Engineer: The surface this nanobody covers, on a CHRD domain-containing protein from Alphaproteobacteria, includes a proline-rich loop and strands bearing histidines, aspartates and hydrophobic side chains.

The target is: MSLPKLTTMAAAIAMLAAPAFAEQMMFTADLTPGAEVPPTDSSGSGSADVTVDTDAMTVSWTTTVEGLTGDPVAAHMHGPAEEGENAPPVIDMSDNLMEGSADITEEQIGQLQDGLLYVNVHTAQYPDGEVRGQLKAAE

The starting binder is: QVQLQESGGGLVQPGGSLRLSCAASGSISSIKFLGWYRQPPGKQREWVATILRSGMIEYADSVKGRFAISRDNAKNTVYLQMNDLKPEDTAVYYCNARTSRTESWGQGTQVTVSS

Co-folded model of the target and the binder:
């Protein structure tokens, strides 16, 4: 009658890694006719909430607009420029103005952090932009 | 990345016209932002014009009404028609292509507006 073989069970050392938090940066813009260059005579307004995920290298947004002269025909982030200056479009929001995402570059993240990107909403009546706002770091 | 080559620069008198061309090494039909920039003597590079894949066009204030950007996807070429040229338009003109992740520049073409 043979004794049963004892199998030594190797204890697996589980390393408890703290959850890695994605680096997220948040920015907001108030969209106003007066921020356009030149200012528009619109009664419209809006806001944009923007989040950068530095691990994914993506930017995402939620945007509201109201009182525009018509439906938006396009929307972009533009830069680099400060208030009072016009800049090229660099991130296209047009297909997903209210909520969307896009890839972003390290250079553009730096521009966001420096307050050099702005959201611009275009309409048929204001093809160069009806309401605009610089993106500023959120608290 | 697409490679870009500008042509059509030269010497022109004030009030004259030039047409710049930018030939791409590959398809431009999917490129989101195509544009022109310029670097005047002793100054930083400045934006001139952008044409989006959608066909939307935007201009810097200093050239609006005088310059026209266009794209020909079949020829993989971007154009800048420059009319009513002024001495302050003197610069090296650069073509630019930007996707969501990459940016390409041409080597530049000299435009000189002088009497």

Analyst: Numbering runs sequentially along each chain, with no antibody scheme. All structures and binding effects here are computed estimates that still need experimental confirmation. Each mutant is compared with the parent, the best design so far.

Engineer: Does R98H, in CDR3, leave binding intact?

Analyst: No, it severely impairs predicted binding. The arginine only grazes target V90 and Q108, yet with histidine the binder has no reliable placement. Such light contacts don't explain the loss.

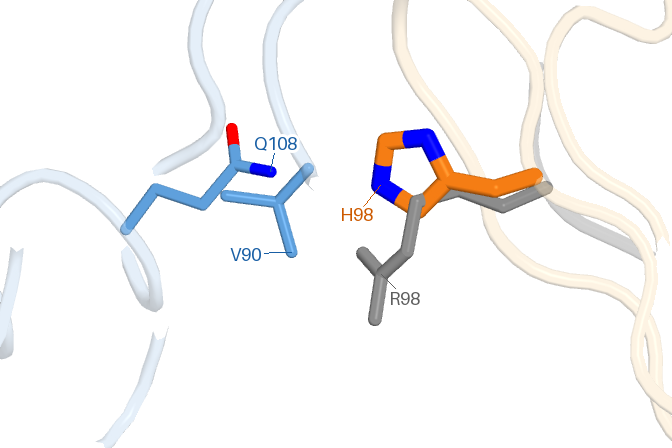
R98H near target V90 and Q108, with the old side chain gray, the new one orange and target residues blue. Only one of the repeated predictions is pictured each time, with dashes for its possible hydrogen bonds; only those that persist from model to model count as bonds in the text.

Engineer: Assume E103R is introduced in CDR3. Is binding predicted to drop?

Analyst: Yes, steeply. The binder's glutamate lies near target E107, so reversing its charge might seem to relieve repulsion. But no convincing complex emerges with arginine, and the cause is unclear.

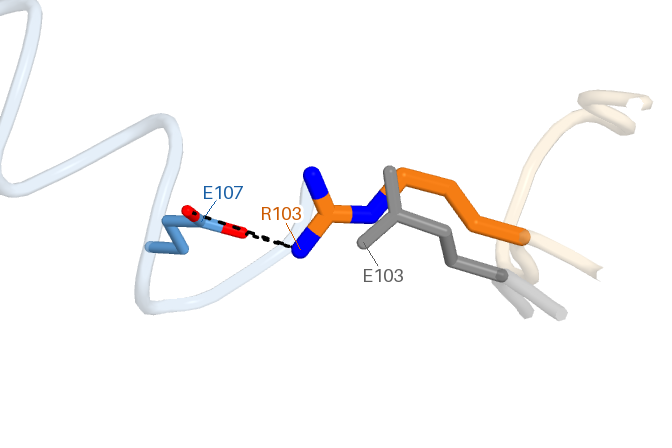
E103R beside target E107.

Engineer: Is S100G, in the same loop, harmful or helpful to the complex?

Analyst: Neither; it's predicted to be roughly neutral. Serine rests against target D103 and hydrogen-bonds to it, while glycine just brushes target D103 and T105. That bond appears dispensable, though the parent keeps serine.

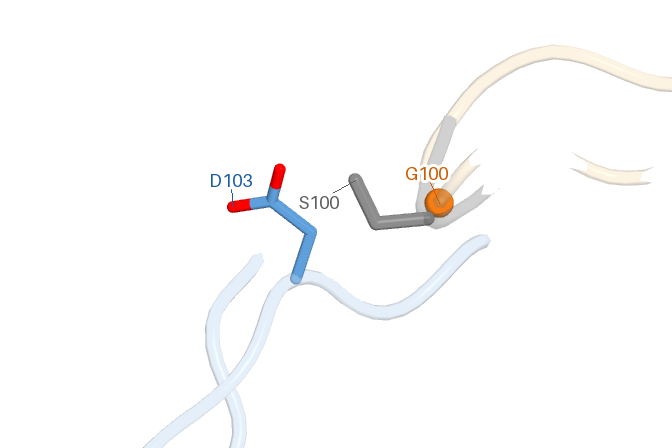
S100G beside target D103.

Engineer: How would you describe the impact of E58Y, in CDR2?

Analyst: Strongly negative, the predictions suggest. Glutamate lies against P89 in the target's loop, while the tyrosine mutant finds no dependable binding position. The ring may be too bulky here.

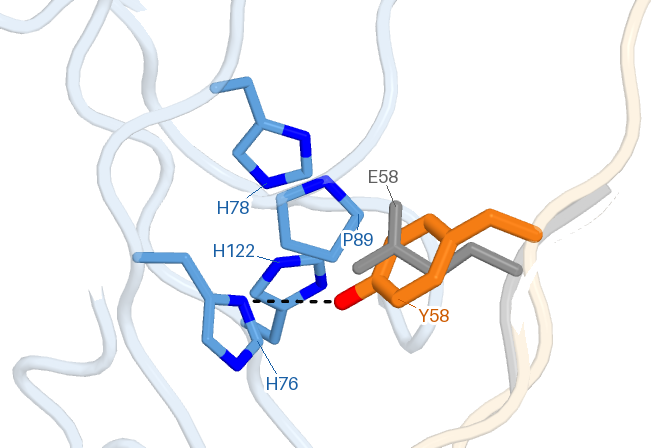
E58Y with target H76, H78, P89 and H122.

Engineer: Would you expect F33W, in CDR1, to loosen the binder's hold?

Analyst: Yes, the modelled hold loosens greatly. Phenylalanine covers target P89, V90, I91 and D92. Tryptophan keeps those contacts and hydrogen-bonds to the P89 backbone, while binder W47 picks up target N86. However, binder M56 loses target A74 and H76, and binder E58 loses P89. The larger ring seems to push CDR2 out of place.

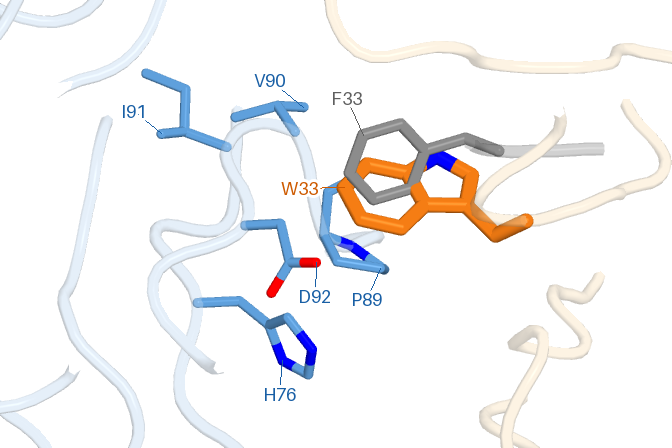
F33W with target H76 and P89 through D92.

Engineer: Does M56V, in CDR2, leave binding intact?

Analyst: No, computed binding is much weaker. Methionine lies across A74, H76 and H122 on the target's strands, whereas valine scarcely reaches the first two. Hydrophobicity without length is probably insufficient.

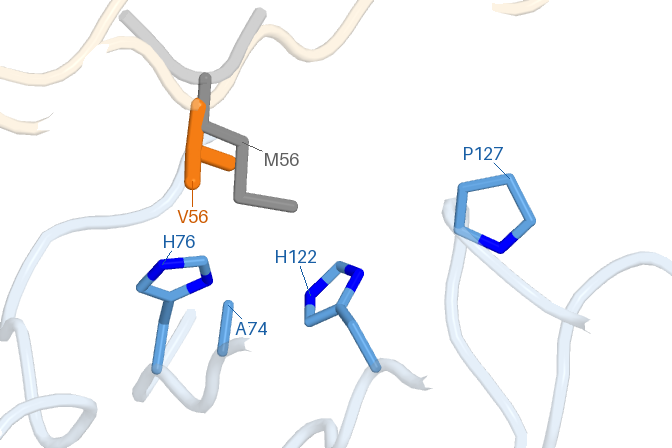
M56V with target A74, H76, H122 and P127.

Engineer: Assume R98Q goes into CDR3. Is binding predicted to drop?

Analyst: No, it's predicted to rise. Where arginine skims target V90 and Q108, glutamine hydrogen-bonds to the V90 backbone. Since histidine fares poorly, the amide's reach and geometry probably matter more than simply removing the charge. This mutant becomes the parent.

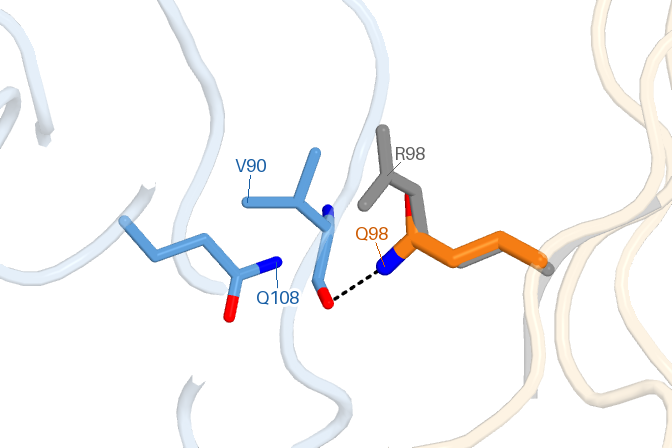
R98Q near target V90 and Q108.

Engineer: Is L52R, in CDR2, harmful or helpful?

Analyst: Very harmful, by prediction. Leucine nestles against target H76 and P89, and with arginine the binder cannot be placed with confidence. A long, charged side chain may fit poorly against those rings.

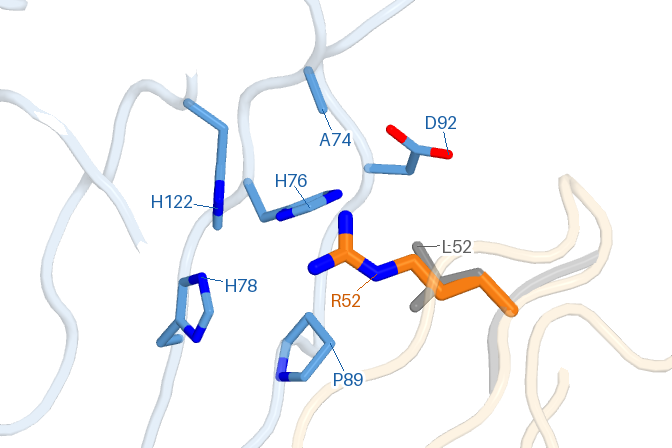
L52R laid onto the parent's pose, with target residues including H76, P89 and D92.

Engineer: How would you describe the impact of K32Q, in CDR1?

Analyst: Positive, according to the predictions. Neither lysine nor glutamine touches the target consistently, so contacts don't explain the gain. The swap, which removes a positive charge next to binder F33, joins R98Q in the parent.

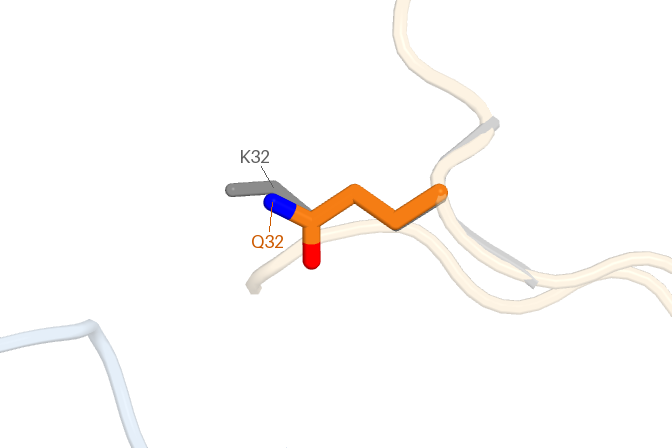
K32Q, with no target residue close enough to be drawn.

Engineer: Would you expect its neighbour F33Q to loosen the hold?

Analyst: Yes, the predicted hold is far looser. Phenylalanine spans target P89 through D92, while glutamine yields no trustworthy complex. Taken with the tryptophan result, this suggests a need for a nonpolar face of a particular size.

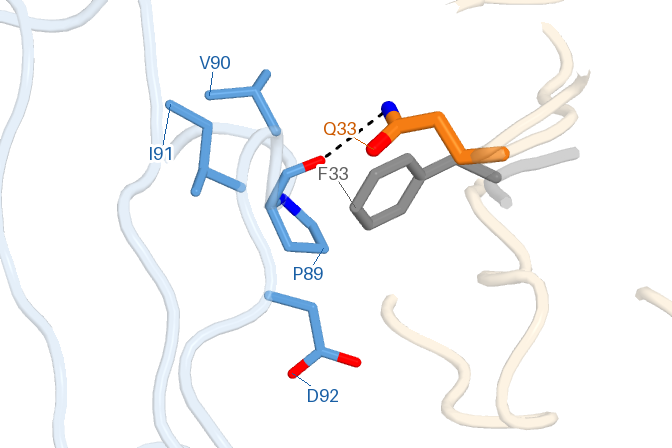
F33Q with target P89, V90, I91 and D92.

Engineer: Does E58D, in CDR2, leave binding intact?

Analyst: No, it sharply impairs modelled binding. Aspartate, one carbon shorter, loses glutamate's contact with target P89 and sits near the like charge of target D128. Lost packing and repulsion may both contribute.

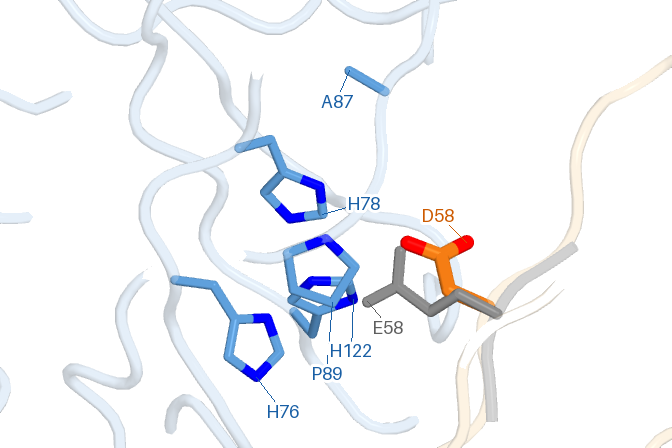
E58D with target H76, H78, A87, P89 and H122.

Engineer: Assume R101Y is introduced in CDR3. Is binding predicted to drop?

Analyst: Yes, by a lot. Arginine forms a salt bridge with target D103 and hydrogen-bonds to the backbone of target A56 and M57. Tyrosine still lies against D103 and hydrogen-bonds to it, but the bridge and backbone bonds disappear, as does binder S100's bond to D103. Arginine's charge and multiple donors probably anchor this loop.

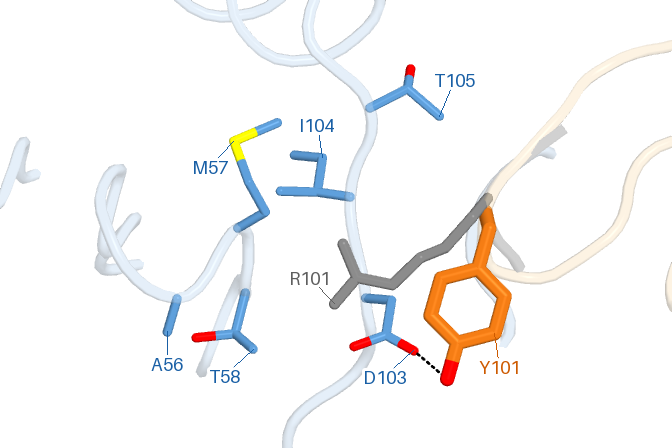
R101Y with target A56 through T58 and D103 through T105.

Engineer: Is M56W, in CDR2, harmful or helpful to the complex?

Analyst: Helpful, as computed. Tryptophan keeps methionine's contacts with target A74, H76 and H122 and adds V73. Binder E58 gains a hydrogen bond to target H122, while binder L52 trades target H76 for D92. The broad ring seems to cover this patch more fully, and the swap is carried into the parent.

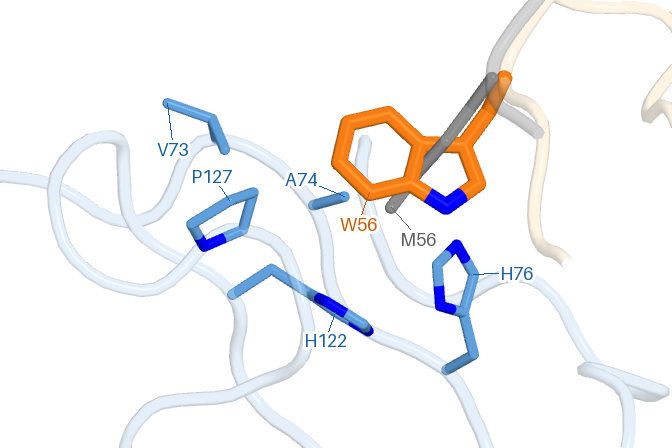
M56W with target V73, A74, H76, H122 and P127.

Engineer: How would you describe the impact of E58A on this parent?

Analyst: Negative, in the prediction. Alanine hardly reaches target P89 and cannot keep glutamate's hydrogen bond to target H122. Alongside tyrosine and aspartate, it suggests that this CDR2 position depends on glutamate's particular length and polar tip.

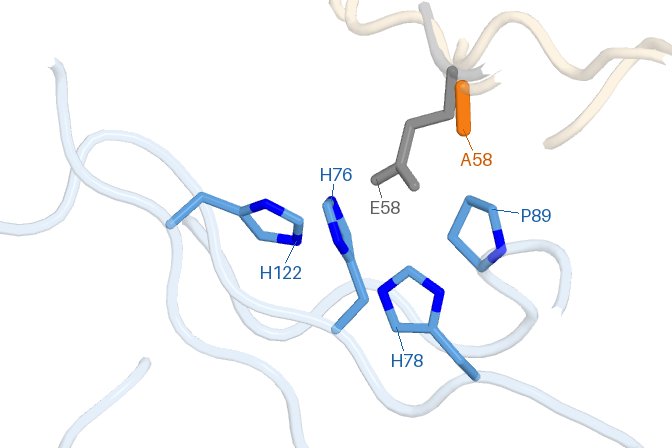
E58A with target H76, H78, P89 and H122.

Engineer: With W56 now nearby in CDR2, would you expect L52R to loosen the hold?

Analyst: Yes, the computed hold loosens greatly. Leucine now sits against target P89 and D92. Arginine gives up P89 but touches target H76 and D92, hydrogen-bonds to H76 and S94, and forms a salt bridge with D92. Those gains don't explain the result; perhaps they fail to repay the cost of stripping water from the charge.

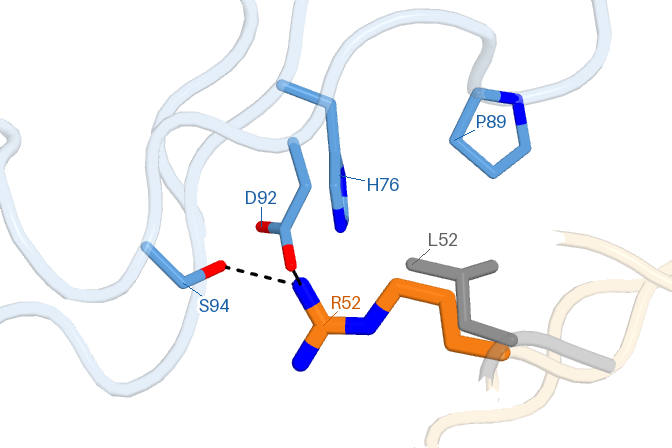
L52R with target H76, P89, D92 and S94.

Engineer: Does S100G, in CDR3, leave this parent's binding intact?

Analyst: Yes, predicted binding is essentially untouched. Glycine loses serine's hydrogen bond to target D103 and only skims D103, I104, T105 and Q108, while binder F33 regains target D92. The position again looks tolerant, and the parent stays as it is.

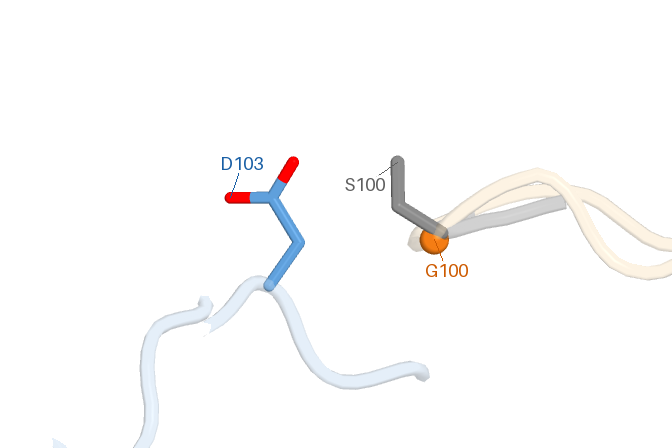
S100G next to target D103.

Engineer: Assume W56A is introduced in CDR2. Is binding predicted to drop?

Analyst: Yes, heavily. Tryptophan covers target V73, A74, H76 and H122, while alanine makes no lasting contact. Binder L52 recovers target H76, but binder R101 loses its backbone bond to the target's own A56. As with valine, the side chain appears too short.

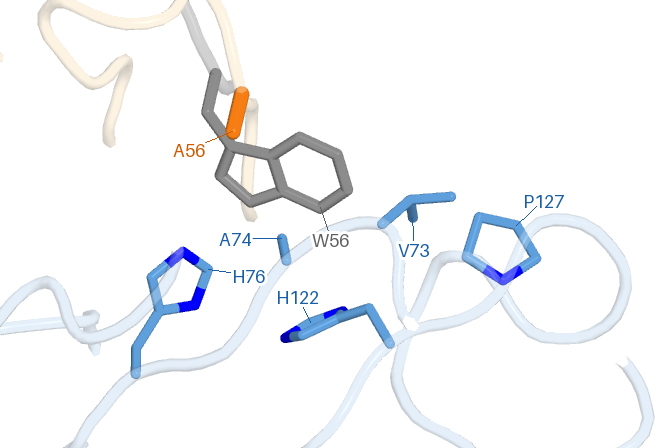
W56A with target V73, A74, H76, H122 and P127.

Engineer: Which design comes out best overall?

Analyst: K32Q+M56W+R98Q, which is predicted to bind far better than the start and has a confidently modelled interface.

Its sequence is: QVQLQESGGGLVQPGGSLRLSCAASGSISSIQFLGWYRQPPGKQREWVATILRSGWIEYADSVKGRFAISRDNAKNTVYLQMNDLKPEDTAVYYCNAQTSRTESWGQGTQVTVSS

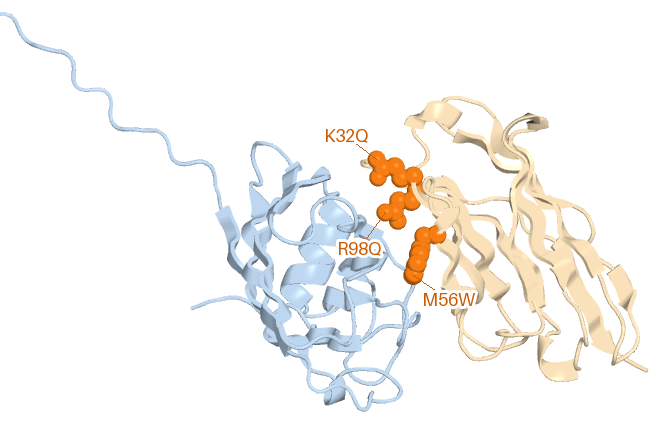
The final complex, with the target pale blue, the binder pale orange and the side chains changed by K32Q+M56W+R98Q as orange spheres.

Engineer: What does this target want from a binder?

Analyst: The predictions favor close packing over target A87 through D92, supplied by binder F33 and L52, along with W47 and T50, which no swap tests. They favor a large hydrophobic side chain at binder position 56, with tryptophan the best tried, to cover target V73, A74, H76 and H122.

Around that core, they favor well-placed polar groups: binder E58 reaching target P89 and H122, binder Q98 bonding to the target's V90 backbone, and binder R101 pairing with target D103. Binder K64 also pairs with target D128, though its importance is untested. Glutamine is preferred to lysine at binder position 32, and position 100 accepts serine or glycine.

In the binder, they argue against short side chains at 56, tryptophan or glutamine at 33, histidine at 98, arginine at 52 or 103, and replacing E58 or R101. An added hydrogen bond or salt bridge does not improve predicted binding here when it comes at the expense of that central packing.